# Nanobody mutations against a CHRD domain-containing protein

Target, a CHRD domain-containing protein from Pseudomonadota: MAALLGACSHGPHPPGGQGVTLSGAQEVPANTSTASGSSDIRVAADRGVSGGVRYTGMVATVAHIHEAPVGANGPVIVPLVKTAEGMFAVPPNTTLTPPQYASYQAGNLYVNVHSASYPGGEIRAQLKPK

Starting nanobody (VHH) binder, numbered sequentially along its chain: EVQLVESGGGVVQPGGSLRLSCAASGFISSIYIVYWYRQAAGIERELIASIFFNGRLSYVDSVKGRFTISRDNSENTMYLQMNSLRAEDTGLYYCASDEIYKKGGHWYGYLYWGQGTLVTVSS

Structure prediction before any mutation:
């Protein structure tokens, strides 16, 4: 697993990201989309959020970080912005509140990518805490 | 449906200022993000600034310190104050919105676009 995740963490200033793969099987309810994506979104100890999502096999409308455990849907807490075809990024200067950071530590944040065909979300992955 | 109407574009000299407005109507949710994008001729639209429903702001580096996004909740109007304008700021400026709401146990996001307002910075 290693290398294609962008050299996860070797020392100071590693590439951002917890190396999660987005899929329709992880949506709630699960769907059969063949789209996929990967995320290098990371949340730092000061609660700063950075990174983004790359995706293929779909025509995306919006992407978000939401707050909910696996198997549930939850509210949007961080909107992402499209920076290029196939890419969404966390906006600059994004910081979680302390309760949102606690949700991150508990594994209760997820990222997903929406489309016209799947307006509730086409592909999803939970963010992995450190 | 959400409708977004931009205004305030015009011709201005380098170093000048303009204030753009984005009048928004039709939101059914109190959770939304408003973006300002710009598009120079022959180039894809680029994000320049955003404001989240809770007031959180974001700017790209090329405009940070020169542009300020704000809103007037009572009128659903978003503003982009543009100062210290440069020739490279010339373009068609769009507001856009990601409206977020819950329906049937799902959280939805829909992207809406305005028609754009032209800003020309020329000497």
């Amino acid at each position: 697993m290693a290398a294609l995740l962008g050299a996860c963490s070797h020392g100071p200033h590693p590439p951002g990201g917890q190396g999660v793969t987005l899929s329709g099987a992880q949506e709630v309810p699960a769907n059969t989309s063949t789209a996929s994506g990967s995320s290098d979104i990371r949340v730092a100890a000061d609660r700063g959020v950075s990174g983004g999502v790359r995706y293929t096999g779909m025509v995306a409308t919006v992407a978000h970080i939401h707050e909910a455990p696996v198997g549930a849907n939850g509210p949007v807490i961080v909107p992402l912005v499209k920076t290029a075809e196939g890419m969404f990024a966390v906006p600059p200067n994004t910081t979680l509140t302390p309760p949102q950071y606690a949700s991150y530590q508990a594994g209760n944040l997820y990222v997903n990518v929406h489309s016209a065909s799947y307006p509730g979300g086409e592909i999803r992955a939970q963010l992995k805490p450190k | 449906e959400v409708q977004l109407v931009e205004s305030g574009g015009g011709v201005v000299q380098p170093g000048g200022s303009l204030r753009l407005s984005c009048a928004a109507s039709g939101f059914i949710s109190s959770i939304y993000i408003v973006y300002w994008y710009r598009q120079a001729a022959g180039i894809e639209r680029e994000l320049i600034a955003s404001i989240f429903f809770n007031g959180r702001l974001s700017y790209v580096d090329s405009v940070k310190g020169r542009f300020t996004i704000s809103r007037d909740n009572s009128e659903n109007t978003m503003y982009l104050q543009m100062n210290s304008l440069r020739a490279e700021d010339t373009g068609l400026y769009y507001c856009a919105s990601d409206e977020i709401y819950k329906k049937g146990g799902h959280w939805y996001g829909y992207l809406y676009w305005g028609q754009g307002t032209l800003v020309t910075v020329s000497s």

All structures and outcomes here are computed predictions, not laboratory measurements.

## CDR2 and CDR3 along the target's loops

Variant 1. How does F52M/Y108S/Y110K rate as a change to predicted binding?

Result: Neutral, most likely, so the starting design remains the parent, the best design so far. Binder Met52 rests on target Pro79 as phenylalanine did. Binder Ser108 trades ring packing on target Pro119 and Gly120 for a hydrogen bond to the Pro119 backbone, while Lys110 loses its position's packing on that proline. New contact between binder His106 and target Gly120 may help compensate.

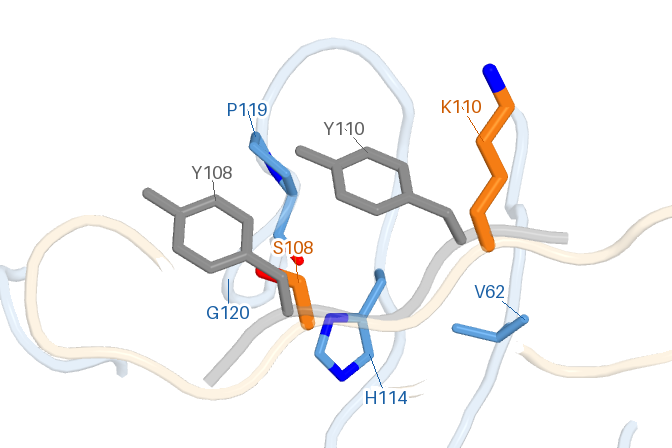
Y108S/Y110K is shown near target Val62, His114, Pro119 and Gly120, with old side chains gray, new ones orange and target residues blue. Each close-up shows one of several predicted models, with close polar atoms joined by dashes; a bond that most other predictions lack is treated as absent in the text.

Variant 2. True or false: relative to the parent, I100Y/H106F/Y108D is predicted to favor binding?

Result: False; it strongly disfavors predicted binding and is dropped. No reliable pose emerges. In the parent, Ile100 packs against target Val76, His106 hydrogen-bonds to target Val28 and Asn73, and Tyr108 covers target Pro119. Phenylalanine's side chain cannot form those bonds, and aspartate puts charge where a ring lay, so both may contribute.

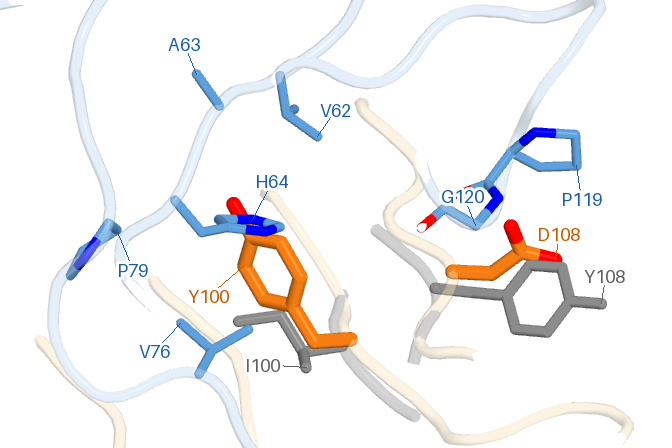
I100Y/Y108D is overlaid on the parent's pose near target Val76, Pro119 and Gly120.

Variant 3. Were the binder to carry F52T/E99N/W107Y, how would it be expected to fare?

Result: Likely better, and it becomes the parent. Binder Thr52 still meets target Pro79, and position 99 still has no lasting contact. Binder Tyr107 keeps aromatic packing on target Asn73, Gly74 and Pro75, though tryptophan's hydrogen bond to the Gly74 backbone disappears. These contacts do not explain the gain.

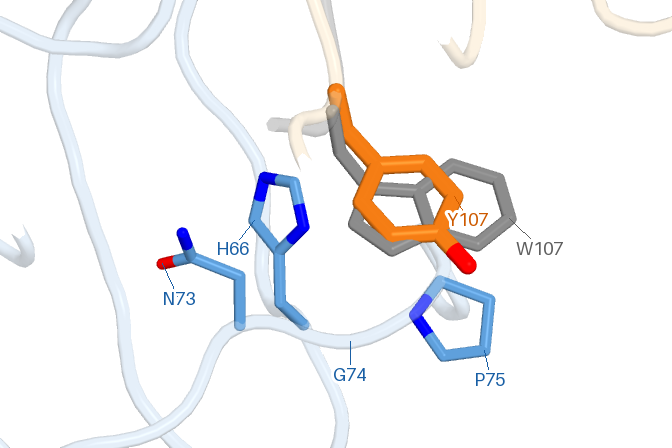
W107Y is shown beside target His66, Asn73, Gly74 and Pro75.

Variant 4. Does R56N/Y108S/Y110K sacrifice predicted binding strength?

Result: Yes, predicted strength falls, and the parent stays. Binder Asn56 hydrogen-bonds to target Gln100 and the Thr95 backbone, whereas arginine only grazed the target. However, the pose shifts, binder positions 108 and 110 stop packing against target Pro119, and binder Gly109 loses its backbone bond there. Since variant 1 tolerates Y108S/Y110K, their cost seems to depend on context.

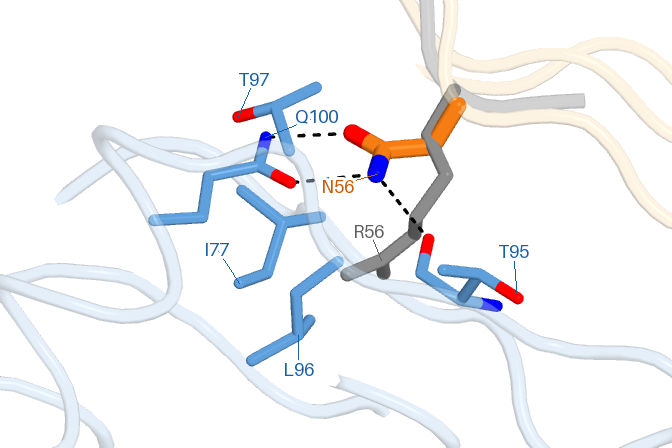
R56N is shown near target Thr95 and Gln100, with the old binder overlaid on the new pose.

## The CDR3 aromatics and their neighbors

Variant 5. Is D98T/Y107N/Y110G predicted to render the binder less effective?

Result: Yes, far less effective, and it is discarded. It has no dependable pose. The mutations remove the carboxylate bonded to target His64, the ring lying on target Asn73 to Pro75, and a ring against target Pro119. Any of these losses could matter.

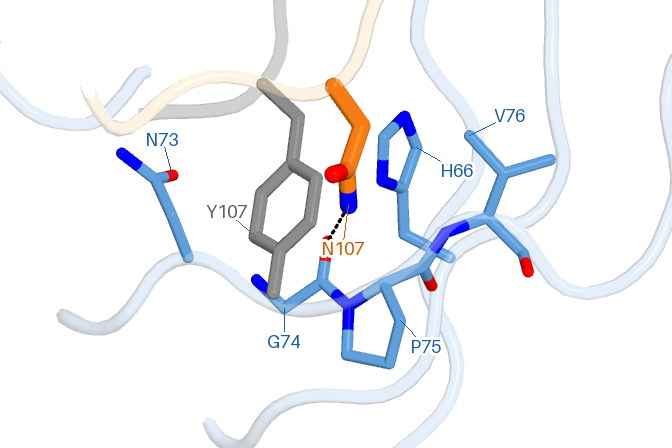
Y107N appears beside target Asn73, Gly74 and Pro75.

Variant 6. How does I100V/Y107R/L111T rate as a change to modelled binding?

Result: Very harmful, most likely; the parent stands. The variant's placement is uncertain. Valine shortens the side chain touching target His64 and Val76, and threonine replaces a larger, nonpolar contact with target Thr61 and Val62. Flexible, charged arginine may also fit the target's Gly74 loop less well than a flat ring.

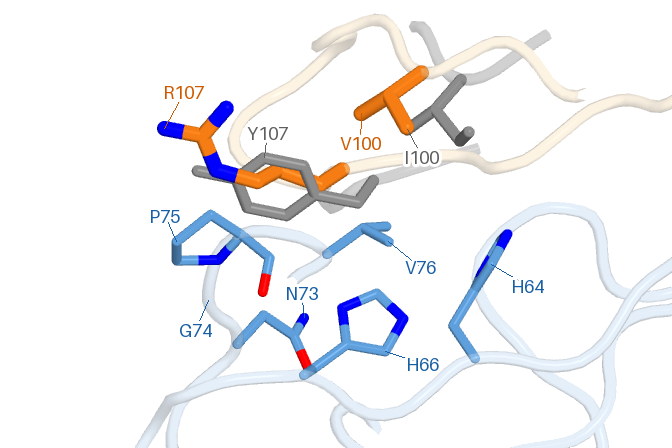
Y107R/I100V is shown with target His64, Asn73, Gly74 and Val76.

Variant 7. True or false: Y107N/Y108L/L111Q would improve on the parent's predicted binding?

Result: False; predicted binding is far worse, and nothing is kept. No clear pose forms. The binder gives up its rings against target Gly74 and Gly120, and its leucine against target Val62 turns polar. Glycine leaves the backbone accessible, which may explain why broad rings suit these loops.

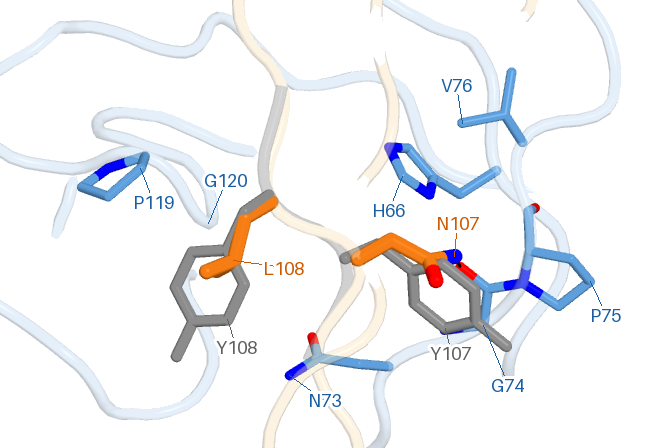
Y107N/Y108L is drawn near target Asn73, Gly74, Pro119 and Gly120.

Variant 8. With I33V/Y107Q/L111T, how would the binder be expected to compare with the parent?

Result: Likely far worse, so it is set aside. Its pose is unresolved. Valine trims the CDR1 side chain resting on target Pro79. As in variants 6 and 7, binder Tyr107 and Leu111 disappear together, so their contributions cannot be separated.

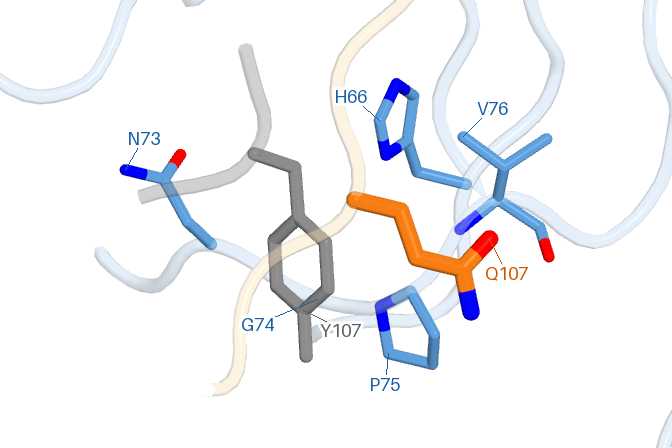
Y107Q is shown by target Asn73, Gly74 and Pro75.

Variant 9. Does Y107L/Y108T/L111M cost the binder computed binding strength?

Result: Yes, a great deal, and the parent is retained. Again there is no trustworthy pose. Leucine and methionine keep binder positions 107 and 111 hydrophobic, which suggests that greasiness alone is insufficient. Losing the binder's Tyr108 ring from target Pro119 and Gly120 could also be responsible.

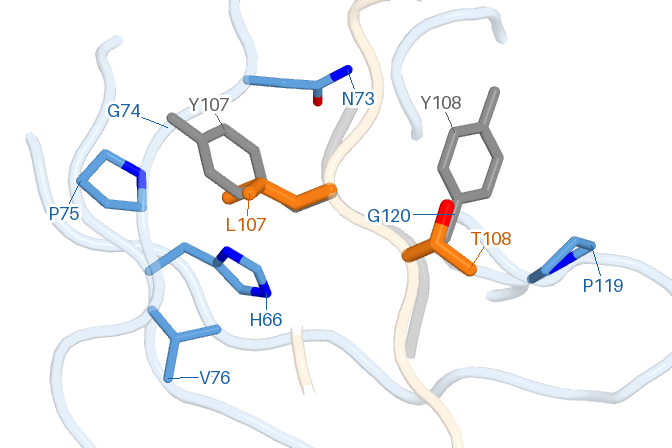
Y107L/Y108T appears with target Asn73, Gly74, Pro119 and Gly120.

## CDR2 and the flanks of CDR3

Variant 10. Is R56Y/N99D/Y110P expected to make the binder less effective?

Result: Yes, much less, and it is dropped. The binder cannot be placed with confidence. In the parent, Arg56 only brushes the target and Asn99 has no stable contact. Proline is a plausible culprit: it removes a ring from target Pro119 and constrains the backbone beside binder Gly109, which bonds to that same residue.

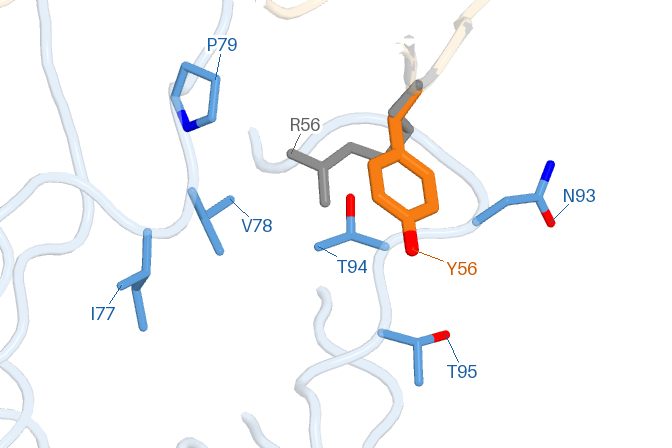
R56Y is overlaid on the parent's pose near target Ile77, Asn93 and Thr95.

Variant 11. How should T52W/D98M/Y110L be rated for predicted binding?

Result: Strongly harmful, most likely; the parent remains. No convincing pose appears. Methionine cannot reproduce binder Asp98's hydrogen bond to target His64, and leucine replaces a ring on target Pro119. Tryptophan might crowd target Pro79, although phenylalanine and methionine both fit there.

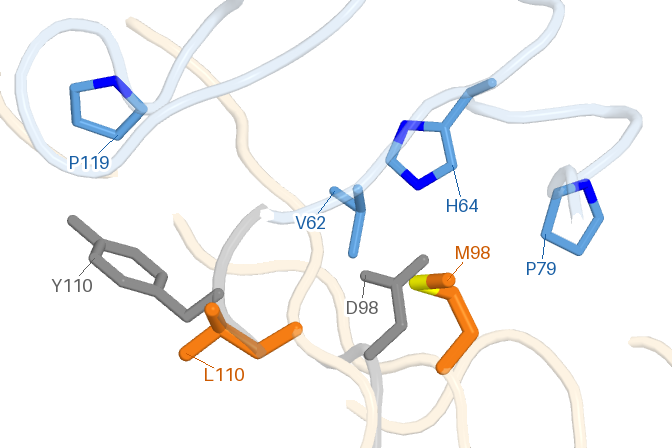
D98M/Y110L is shown near target Val62, His64, Pro79 and Pro119.

Variant 12. True or false: relative to the parent, Y59F/I100S/K103G would favor modelled binding?

Result: True, and this variant becomes the parent. Binder Phe59 loses a faint contact with target Pro92, Ser100 only skims target His64 and Val76 where isoleucine packed, and position 103 still has no steady partner. Elsewhere, binder His106 loses its bond to target Asn73, but binder Tyr35 now packs against target Lys82 and hydrogen-bonds to its backbone. The benefit may therefore be indirect, and no single mutation can be credited.

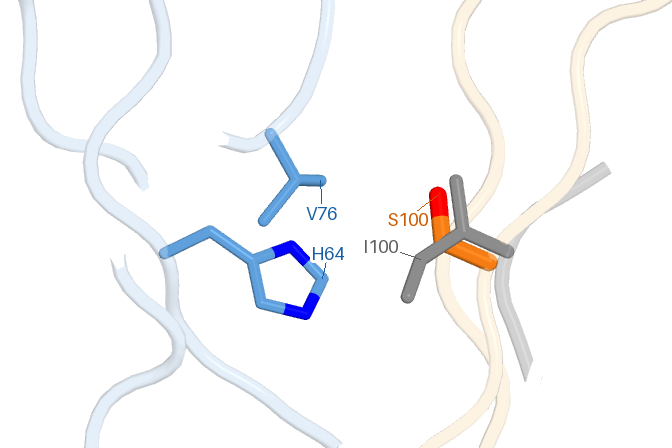
I100S is drawn beside target His64 and Val76.

## CDR1 and the CDR3 backbone

Variant 13. Were the binder to carry Y32E/Y35R/G109E, how would its predicted binding compare?

Result: Likely far worse than the parent's, so it is discarded. It lacks a reliable pose. Binder Tyr32 has no lasting contact to lose, but Tyr35 lies against target Val81 and Lys82. Binder Gly109 bonds through its backbone to target His114 and Pro119, a close approach that may leave no room for glutamate.

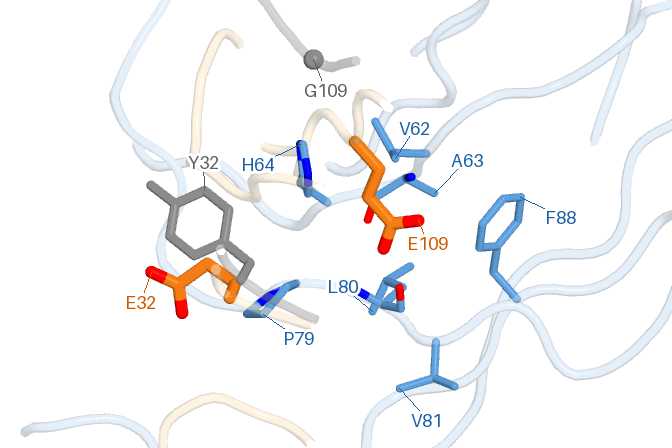
G109E/Y32E is overlaid on the parent's pose near target Val62, His64, Pro79 and Val81.

Variant 14. Does Y35K/Y108I/G109D sacrifice modelled binding strength?

Result: Yes, severely, and the parent stays. The pose is again uncertain. Binder Tyr35 and Gly109 once more give way to charged residues, while isoleucine replaces the ring over target Pro119 and Gly120. The parallel with variant 13 suggests that at least one of the shared positions matters.

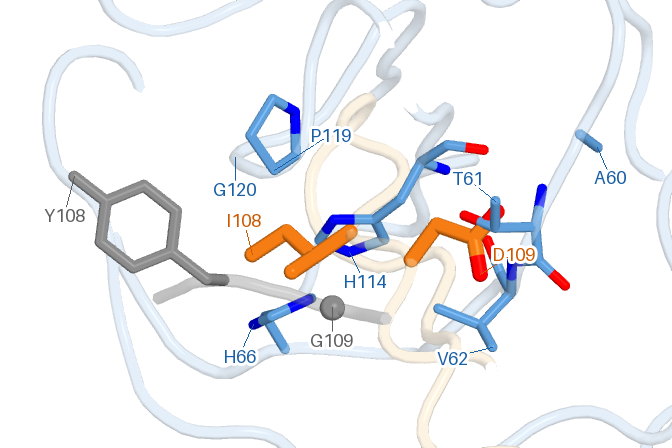
G109D/Y108I is overlaid on the parent's pose near target Val62, His114, Pro119 and Gly120.

## Around target Val62 and His64

Variant 15. Does D98E/S100I/Y108S render the binder less effective in the prediction?

Result: Yes, far less, and it is not adopted. No well-defined pose emerges. Glutamate lengthens the acid bonded to target His64, and serine removes a ring from target Pro119. Binder Ile100 and Ser108 coexist in variant 1, which casts suspicion on D98E, though the background differs.

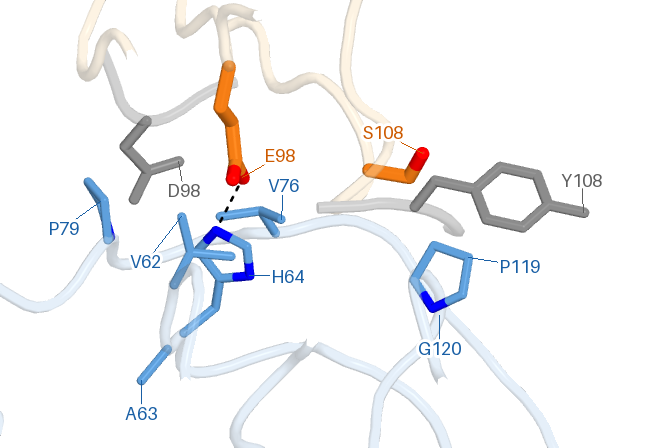
D98E/Y108S appears beside target Val62, His64, Pro119 and Gly120.

Variant 16. How does Y32N/D98E/Y110K rate as a change to computed binding?

Result: Very harmful, most likely; the parent is kept. Binder Glu98 still hydrogen-bonds to target His64, but the pose moves and binder Tyr35 loses target Lys82. Binder Lys110 abandons target Pro119, while position 32 remains unengaged. Accommodating the longer acid may displace the rest of the interface.

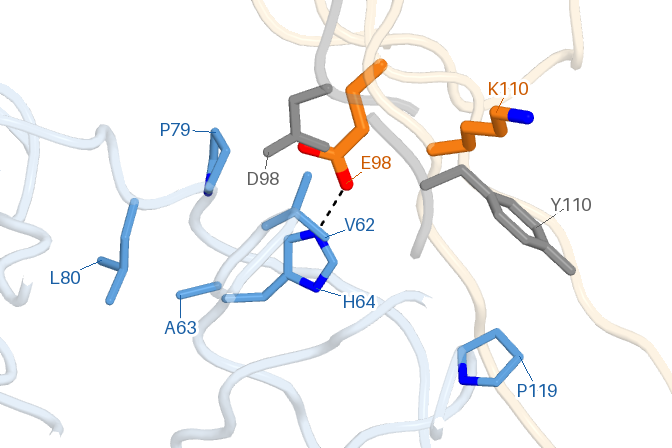
D98E/Y110K is shown with target Val62, His64 and Pro119.

Variant 17. True or false: R56N/D98E/S100I is predicted to bind better than the parent?

Result: False; it is predicted to bind far worse and is dropped. Binder Glu98 holds target Val62 and His64, and binder Ile100 regains target Val76. Yet the pose shifts: binder Asn56 exchanges arginine's packing and bonds at target Pro92 and Asn93 for a bond to the Thr95 backbone, and binder Tyr35 again loses target Lys82. The local gains apparently do not repay these losses.

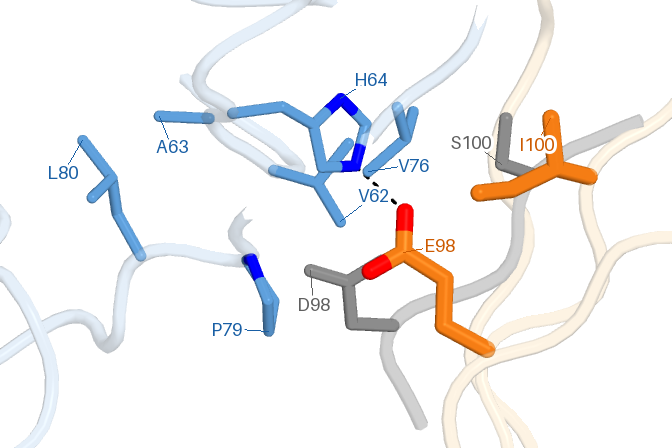
D98E/S100I is drawn near target Val62, His64 and Val76.

## The whole interface

The best design overall is variant 12, which carries F52T/Y59F/E99N/I100S/K103G/W107Y. It is predicted to bind far better than the start, with moderate confidence in its modelled interface.

Final sequence: EVQLVESGGGVVQPGGSLRLSCAASGFISSIYIVYWYRQAAGIERELIASITFNGRLSFVDSVKGRFTISRDNSENTMYLQMNSLRAEDTGLYYCASDNSYKGGGHYYGYLYWGQGTLVTVSS

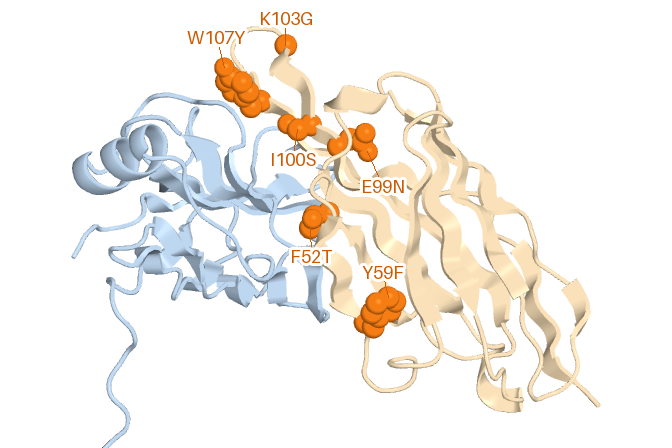
The whole final complex shows the target in pale blue, the binder in pale orange and side chains that differ from the start as orange spheres.

What does this target want? Because mutations always come in groups, individual preferences are inferences. In CDR3, the predictions favor aromatic rings against the target's loops: binder Tyr107 on Asn73 and Gly74, and binder Tyr108 and Tyr110 around Pro119, with binder Gly109 bonding through its backbone between them. Against the strands, they favor the binder's short, acidic Asp98 at target His64 and its nonpolar Leu111 at target Thr61 and Val62.

Outside CDR3, they favor hydrophobic binder Ile33 and Phe53 on target Pro79, Leu47 on target Thr83, and Tyr35 both packing and hydrogen-bonding at target Lys82. The binder's small Thr52 and long Arg56 meet the target loop from Pro91 to Asn93, while binder position 100 needs no bulky side chain.

The predictions disfavor combinations that remove the ring at binder position 107, lengthen or neutralize Asp98, replace Leu111, or put charge at positions 35 and 109. They also disfavor gaining local contacts at the price of shifting the established pose.